The target was a Uma2 family endonuclease from Cytophagales.

Target sequence: MRVPDVAWIHIERWNALSHDEKESFPHMAPDFVIELKSKTDNLAYLQRKMTKWIKNGVRLAWLVCPDSQTTYIYEPGKPQLAKHFDETLSGGEVLIGFSTRLSDILEY

Starting nanobody, numbered sequentially along the chain: QVQLQESGGGLVQAGGSLRLSCAASGNTSGIIFYGWYRQAPGKEREFVAGINAGSTTYADSVKGRFTISRDNAKNTVYLQMNSLKPEDTAVYYCAALSLSSQAIYWGQGTQVTVSS

Predicted structure:
């Protein structure tokens, strides 16, 4: 079983850091994280992982669960939201302009 | 991994047109959204236009002037920019959201300069 470990930093934020800042932030948190839950993954474990990423500075995190057709959305300072795939999923401040229903673009 | 390469930027007079291209390569099958973003010097990146399987979305400042489209056979997304204004001057970035790779990918950017 492979746990998705996608962690990306926006290239613009990285390139804007000075040499000293890059040496001081070797573990800079990514702006946005997606985890895709498999049928064998433990939901509560993944939810704790998403909360930990937010605590570590991630600005938006999605836990996408095809088996329940639900996306859990995590943002700093806000409670977790749950949206069914038929509801509109938004990219918030990180992916401004993304707004769609996952049911319109996924086949499950 | 997905790689994005923008092209088509340049210098153009106000009222002119440009077409930007964003060629995607690598593992592109899981991409659910492409977007164009732009960043003027000293400003934050802002949304311009986005496209997914069912719809397109535009920032208010570009509605009616810009058109996003895609060619799935070429894995390429286009931004047709008409009636360009000096305030459209920026570096334009292509972004792709891949659900299967669980990541957002960004291109290196292409400069668009609109002279008065």
């Amino acid at each position: 079983m492979r746990v998705p470990d996608v962690a990306w930093i926006h290239i613009e934020r990285w390139n804007a850091l000075s040499h000293d800042e890059k040496e001081s932030f070797p573990h800079m948190a990514p702006d946005f994280v997606i985890e895709l839950k498999s049928k064998t993954d433990n939901l509560a474990y993944l939810q704790r992982k998403m909360t930990k990423w937010i605590k570590n500075g991630v600005r938006l995190a999605w836990l996408v669960c095809p088996d329940s057709q639900t996306t859990y959305i995590y943002e700093p300072g806000k409670p977790q939201l749950a949206k069914h795939f038929d509801e509109t999923l938004s990219g918030g401040e990180v992916l401004i302009g993304f707004s769609t229903r996952l049911s319109d673009i996924l086949e499950y | 991994q997905v790689q994005l390469q923008e092209s088509g930027g340049g210098l153009v007079q106000a009222g002119g047109s440009l077409r930007l291209s964003c060629a995607a390569s690598g593992n592109t099958s899981g991409i659910i959204f492409y977007g164009w973003y732009r960043q003027a010097p000293g400003k934050e990146r802002e949304f311009v236009a986005g496209i997914n399987a069912g719809s397109t979305t535009y920032a208010d400042s570009v509605k009616g002037r810009f058109t996003i489209s895609r060619d799935n056979a070429k894995n390429t997304v286009y931004l047709q920019m008409n009636s360009l204004k000096p305030e459209d001057t920026a570096v334009y970035y292509c972004a792709a959201l891949s659900l299967s790779s669980q990541a957002i990918y960004w291109g290196q950017g292409t400069q668009v300069t609109v002279s008065s």

Every structure and every effect on binding came from a structure prediction model and its assessment of the interface, and none was measured.

## Candidate 1: N52Y

In the starting nanobody, which served as the first reference, N52 of CDR2 formed a hydrogen bond with target T100. Its mutation to tyrosine lowered predicted affinity. The binder could no longer be placed with confidence, possibly because a bulky ring could not reproduce the bond made by the short amide.

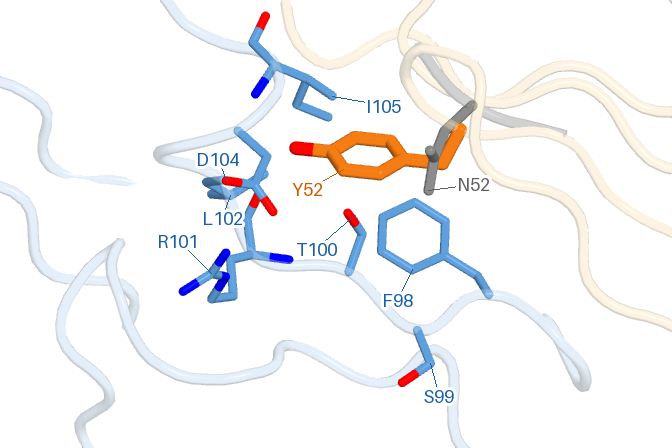
N52Y laid onto the reference pose, with the old side chain in gray, the new one in orange and target residues, including F98, S99 and T100, in blue. Dashes in these pictures mark polar contacts in a single prediction; a bond that most other predictions lack is treated as absent in the text.

## Candidate 2: Q102L/I104M

Two CDR3 residues were mutated together: Q102, which lay against target I34, E35 and L36, and I104, which contacted target F32 and L95. The candidate was inferior by the score and had no reliable pose. Either the loss of the polar amide or the exchange of a branched side chain for flexible methionine may have been responsible.

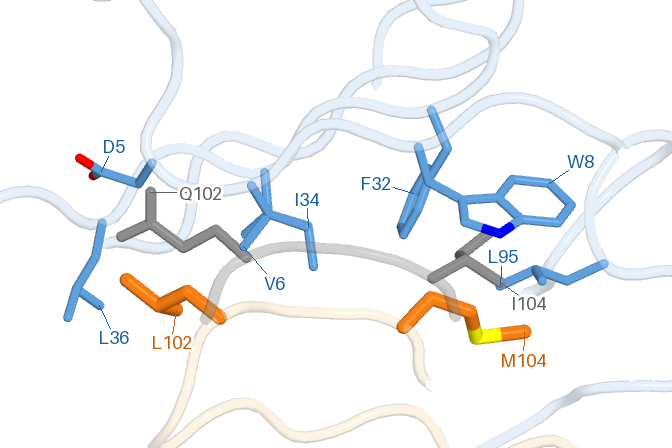
Q102L/I104M with target F32, I34, L36 and L95.

## Candidate 3: L97I/S101P

L97 of CDR3 sat among target F32, I34, W62, L95 and F98, whereas binder S101 had no lasting contact. With isoleucine and proline in their places, computed binding went down. No dependable complex emerged. Branching closer to the backbone may have suited this hydrophobic patch less well, or proline may have constrained the loop.

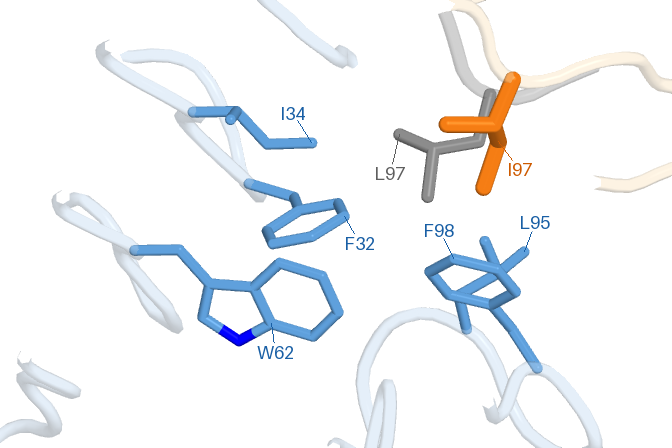
L97I among target F32, I34, W62, L95 and F98.

## Candidate 4: N52Y/I104R

Tyrosine again replaced N52, the partner of target T100, while arginine replaced I104, which rested on target F32 and L95. This was a poorer predicted binder, and its placement was uncertain. A charge against nonpolar residues would plausibly be costly, although N52Y had already been unfavorable alone.

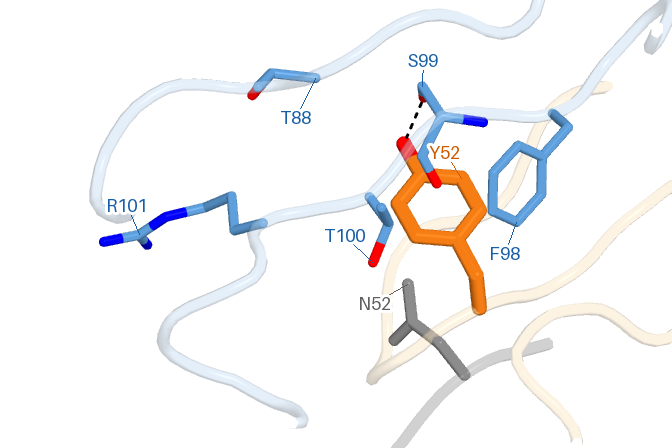
N52Y near target F98, S99, T100 and R101.

## Candidate 5: N52Q/T57Y

In CDR2, N52Q lengthened the amide that bonded to target T100, and T57Y enlarged a residue that only grazed target G97. Predicted affinity was lower than for the starting nanobody, which remained the reference. Without a trustworthy pose, the contacts could not explain the decline or assign it to either mutation.

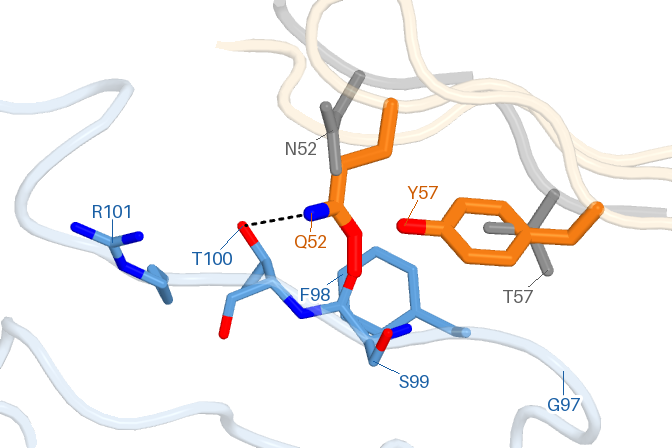
N52Q/T57Y beside target G97, F98, S99 and T100.

## Candidate 6: G54K/Q102G

G54K added a lysine at a CDR2 position without persistent contacts, and Q102G removed the CDR3 side chain that met target I34, E35 and L36. Computed binding went up, and the candidate became the reference.

In the shifted pose, K54 lay against target D104, though also near the like-charged target R101, and G102 only brushed target F32, V33 and I34. Binder L99 exchanged target V64 and L106 for I34, and binder L97 lost target W62. Glycine may have let CDR3 settle differently, or the lysine may have benefited from its acidic neighbor; their contributions were not separated.

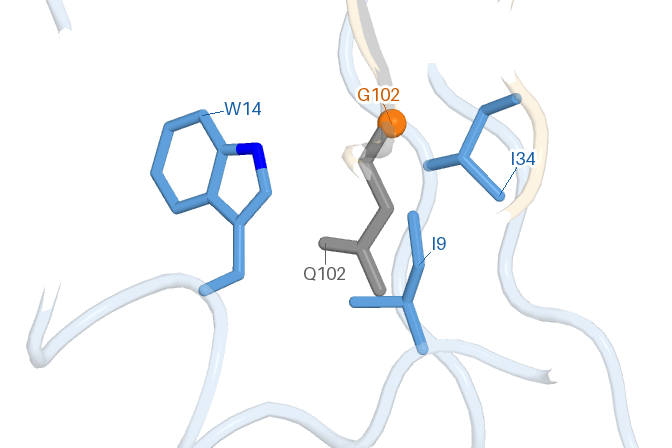
Q102G with target I9, W14 and I34, the old binder laid onto the new pose.

## Candidate 7: F33M/S100Y

F33 of CDR1, which covered target L95, G97 and F98, became methionine, and S100 of CDR3, which touched target A7, became tyrosine. The result was far inferior by the score, with no credible placement. A flexible chain may have been a poor substitute for the broad phenyl ring, although crowding by the tyrosine was also possible.

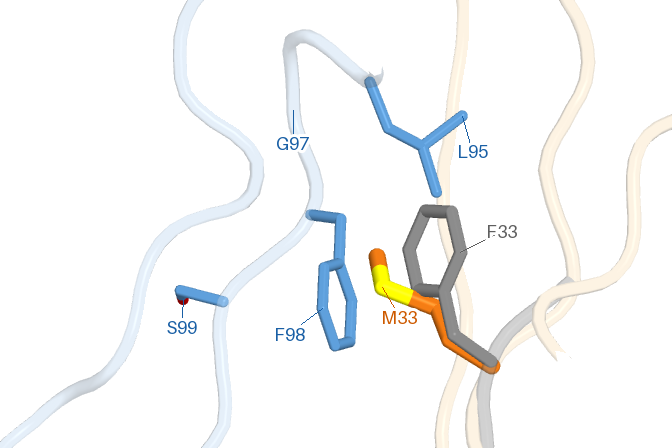
F33M laid onto the reference pose, with target L95, G97 and F98.

## Candidate 8: N52Q/I104L

Binder N52, by now hydrogen-bonded to the backbone of target S99, became glutamine, and I104, still against target F32 and L95, became leucine. Predicted affinity was higher, and both mutations were carried into the new reference.

Q52 leaned on target F98, while L104 kept the partners of the isoleucine. As the pose moved, binder L97 gained contact with target I34, and binder G102 formed a backbone-to-backbone hydrogen bond with that same strand residue. These conservative changes of shape may together have aligned CDR3 better with the strand.

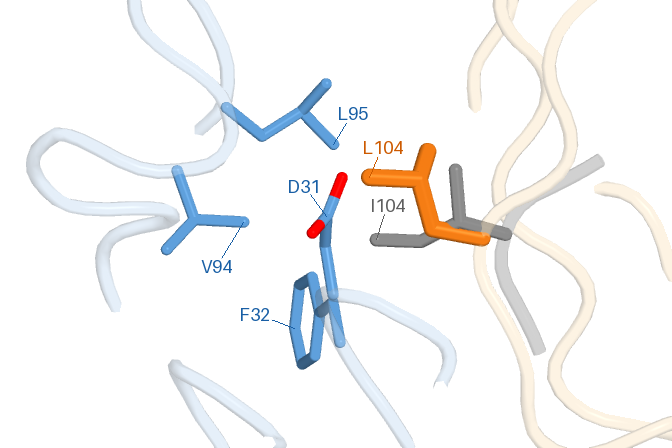
I104L with target D31, F32, V94 and L95.

## Candidate 9: L97F/G102A

Both mutations enlarged CDR3 residues: L97, surrounded by target F32, I34, L95 and F98, and G102, whose backbone bonded to target I34. Computed binding fell steeply, and the position of the binder was left unresolved. Phenylalanine may have overfilled the hydrophobic site, or even a methyl group may have hindered the close approach of the backbones.

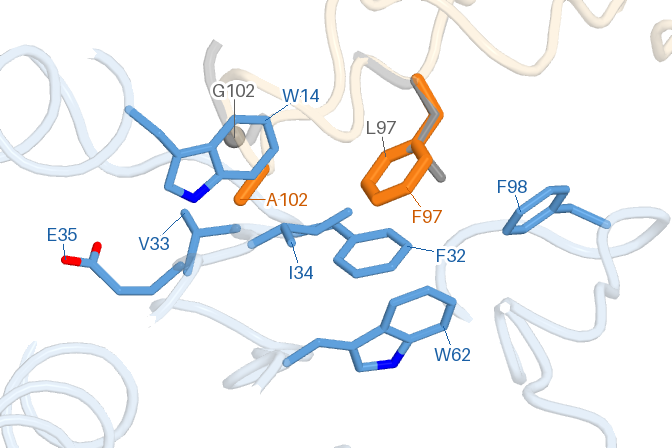
L97F/G102A laid onto the reference pose, with target F32, I34, W62 and F98.

## Candidate 10: S100K/L104W

Lysine replaced S100, which no longer had a stable target partner, and tryptophan replaced L104 against target F32 and L95. This was a much poorer predicted binder, for which no convincing pose was found. The indole may have been too large for a site that accommodated leucine, but an effect of the added charge could not be excluded.

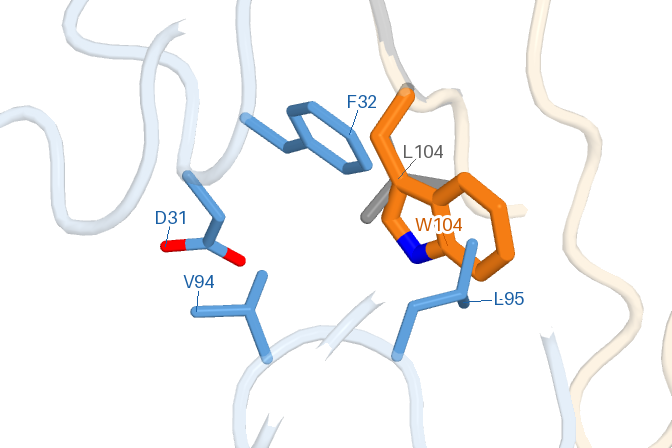
L104W laid onto the reference pose, with target F32, V94 and L95.

## Candidate 11: L99F

L99 of CDR3, in contact with target I34 and L106, was mutated alone to phenylalanine. Predicted affinity was essentially unchanged, and the reference was retained. In an altered pose, the ring kept both partners and also reached target L36, V64 and L102. The site apparently had room for a larger hydrophobic group, though the wider contact brought no clear advantage.

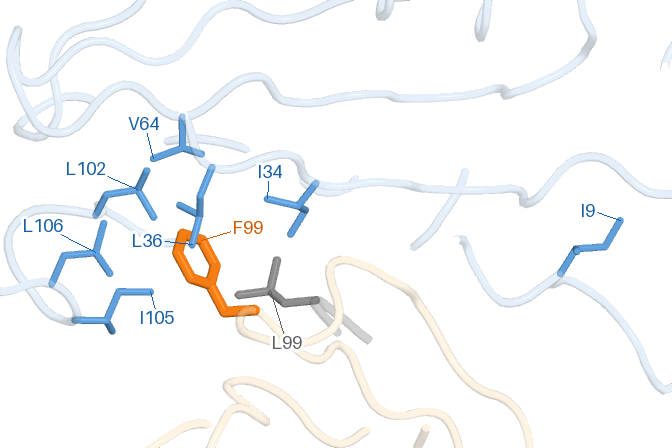
L99F among target I34, L36, V64, L102 and L106.

## Candidate 12: A103G

A103G removed a methyl group from a CDR3 residue that made only glancing contact with target F32. The candidate was far superior by the score and became the reference.

G103 itself merely skimmed target F32, V33 and I34, but the pose changed. Binder L99 reached target L102, and both Y105 and the backbone of S101 in the binder formed hydrogen bonds with target H10. The benefit was therefore probably indirect, with a second consecutive glycine freeing the loop to fit along the target strand.

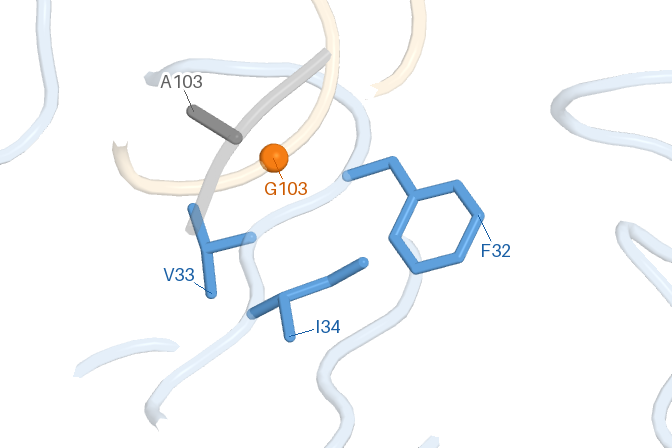
A103G with target F32, V33 and I34, the old binder laid onto the new pose.

## Candidate 13: L97Y/Y105L

Tyrosine replaced L97 amid target F32, I34, L95 and F98, and leucine replaced Y105 of CDR3, which lay against target H10 and hydrogen-bonded to it. Predicted affinity was much lower, and the complex could not be modelled reliably. A large ring bearing a hydroxyl probably suited the nonpolar site badly, while leucine could not supply the side-chain bond to the histidine.

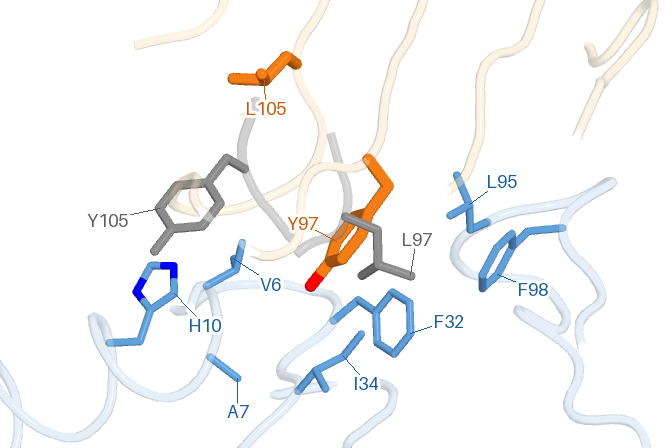
L97Y/Y105L with target H10, F32, I34, L95 and F98.

## Candidate 14: L99V/Y105K

L99V shortened the side chain that spanned target I34, L102 and L106, and Y105K replaced the aromatic partner of target H10. Computed binding dropped sharply. V99 retained only target I34, K105 found no consistent partner, and binder S101 lost its bond to target H10. Valine seemed too short to bridge the hydrophobic surface, although the lysine may have shared in the loss.

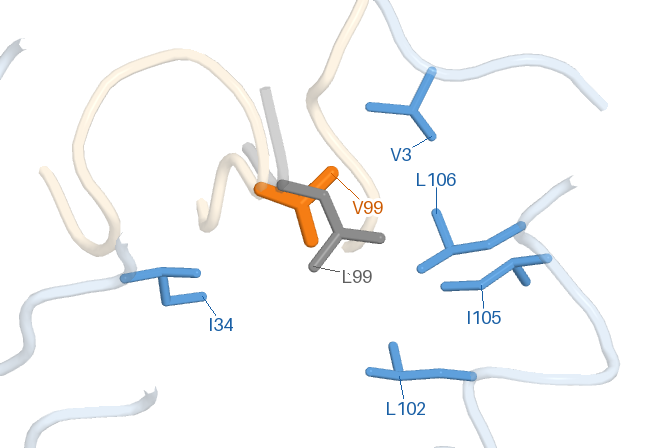
L99V with target I34, L102, I105 and L106.

## Candidate 15: S55G

S55 of CDR2, which had no sustained contact with the target, became glycine. The candidate was about equal by the score, so the reference stood. G55 was likewise unengaged, but the pose moved and binder S101 and Y105 lost their contacts with target H10. This suggested that those contacts were not essential to predicted binding.

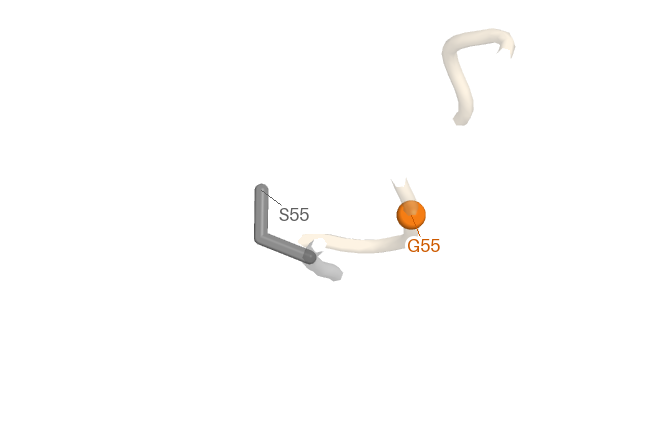
S55G, with no target residue near enough to be drawn.

## Candidate 16: L97M/G102F

Methionine was introduced at L97, which contacted target F32, I34, L95 and F98, and phenylalanine at G102, the backbone partner of target I34. The pair gave a far poorer predicted binder.

In the displaced pose, M97 met target F32, W62 and F98, while F102 scarcely reached target F32 and I34. Binder L104 lost a backbone hydrogen bond with target F32, binder L99 lost target L102, and binder S101 lost its bond to target H10. The ring may have pushed CDR3 off the strand, with methionine perhaps anchoring it less well.

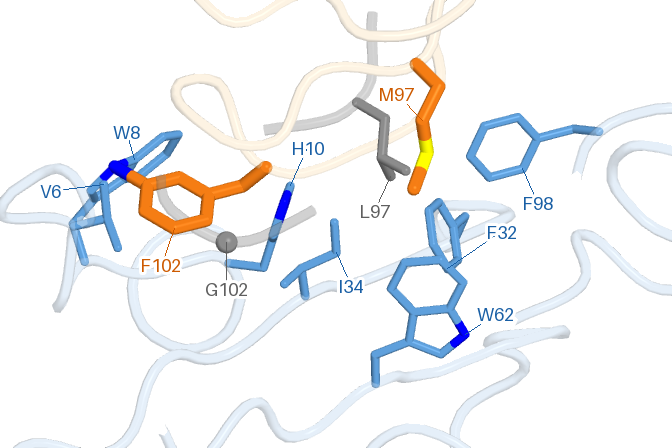
L97M/G102F with target F32, I34, W62 and F98.

## Candidate 17: I32S/G102L

I32 of CDR1, which rested against target F98 and I105, became serine, and G102, backbone-bonded to target I34, became leucine. Predicted affinity was far lower.

S32 hardly touched target F98, and the new leucine lay against target I34. As the binder moved, its F33 lost target G97 and its L99 gained target I105. Framework Y37 left target L95 and switched its hydrogen bond from the backbone of target I96 to that of V94. Both a lost hydrophobic contact and added bulk beside the strand could have contributed.

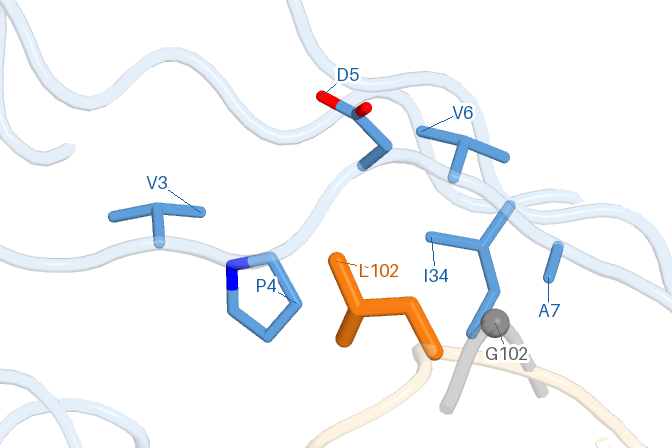
G102L with target D5, V6, A7 and I34, the old binder laid onto the new pose.

## Candidate 18: T57W

T57 of CDR2, in marginal contact with target G97, was mutated to tryptophan. Computed binding went down. W57 formed a hydrogen bond with the backbone of target G97, and binder Q52 gained one with target T100. However, the shifted pose separated binder I32 and Q52 from target F98, and binder F33 from target G97. The new bonds apparently did not repay the lost packing.

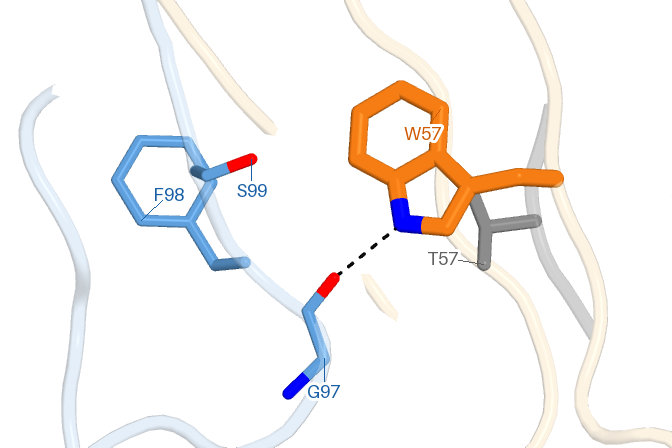
T57W beside target G97, F98 and S99.

## The resulting design and what the predictions favored

The best design was candidate 12, which carried N52Q/G54K/Q102G/A103G/I104L and had far higher predicted affinity than the starting nanobody, with a confidently modelled interface.

Its sequence was: QVQLQESGGGLVQAGGSLRLSCAASGNTSGIIFYGWYRQAPGKEREFVAGIQAKSTTYADSVKGRFTISRDNAKNTVYLQMNSLKPEDTAVYYCAALSLSSGGLYWGQGTQVTVSS

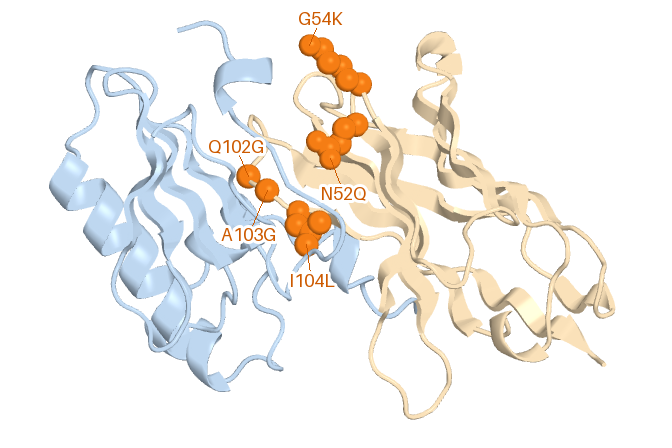
The final complex, with the target in pale blue, the binder in pale orange and the side chains that differ from the start as orange spheres.

The predictions favored a binder that covered the hydrophobic surface around target F32, I34, L95 and F98 with closely fitting nonpolar side chains. In CDR3 this meant leucine at 97 and 104, and leucine or phenylalanine at 99. I32 and F33 of CDR1 and framework Y37 and F47 extended the cover, with Y37 bonding to the backbone of target I96. Binder Q52 met target F98 and the backbone of target S99, although neither N52Q nor G54K was tested alone.

They also favored glycine at binder positions 102 and 103, probably because it let the backbones of G102 and L104 pair with target I34 and F32. Only A103G was shown to help in isolation.

Large aromatic residues at binder positions 52 and 57 were disfavored even as single mutations. Replacing binder L97, restoring a side chain at 102, placing bulk or charge at 104, shortening L99, and giving up I32 or F33 also appeared best avoided, though that evidence came from paired mutations. Additional contacts did not in themselves raise predicted affinity, which seemed to depend more on the fit of CDR3 along the target strand and on preserving the packing around it.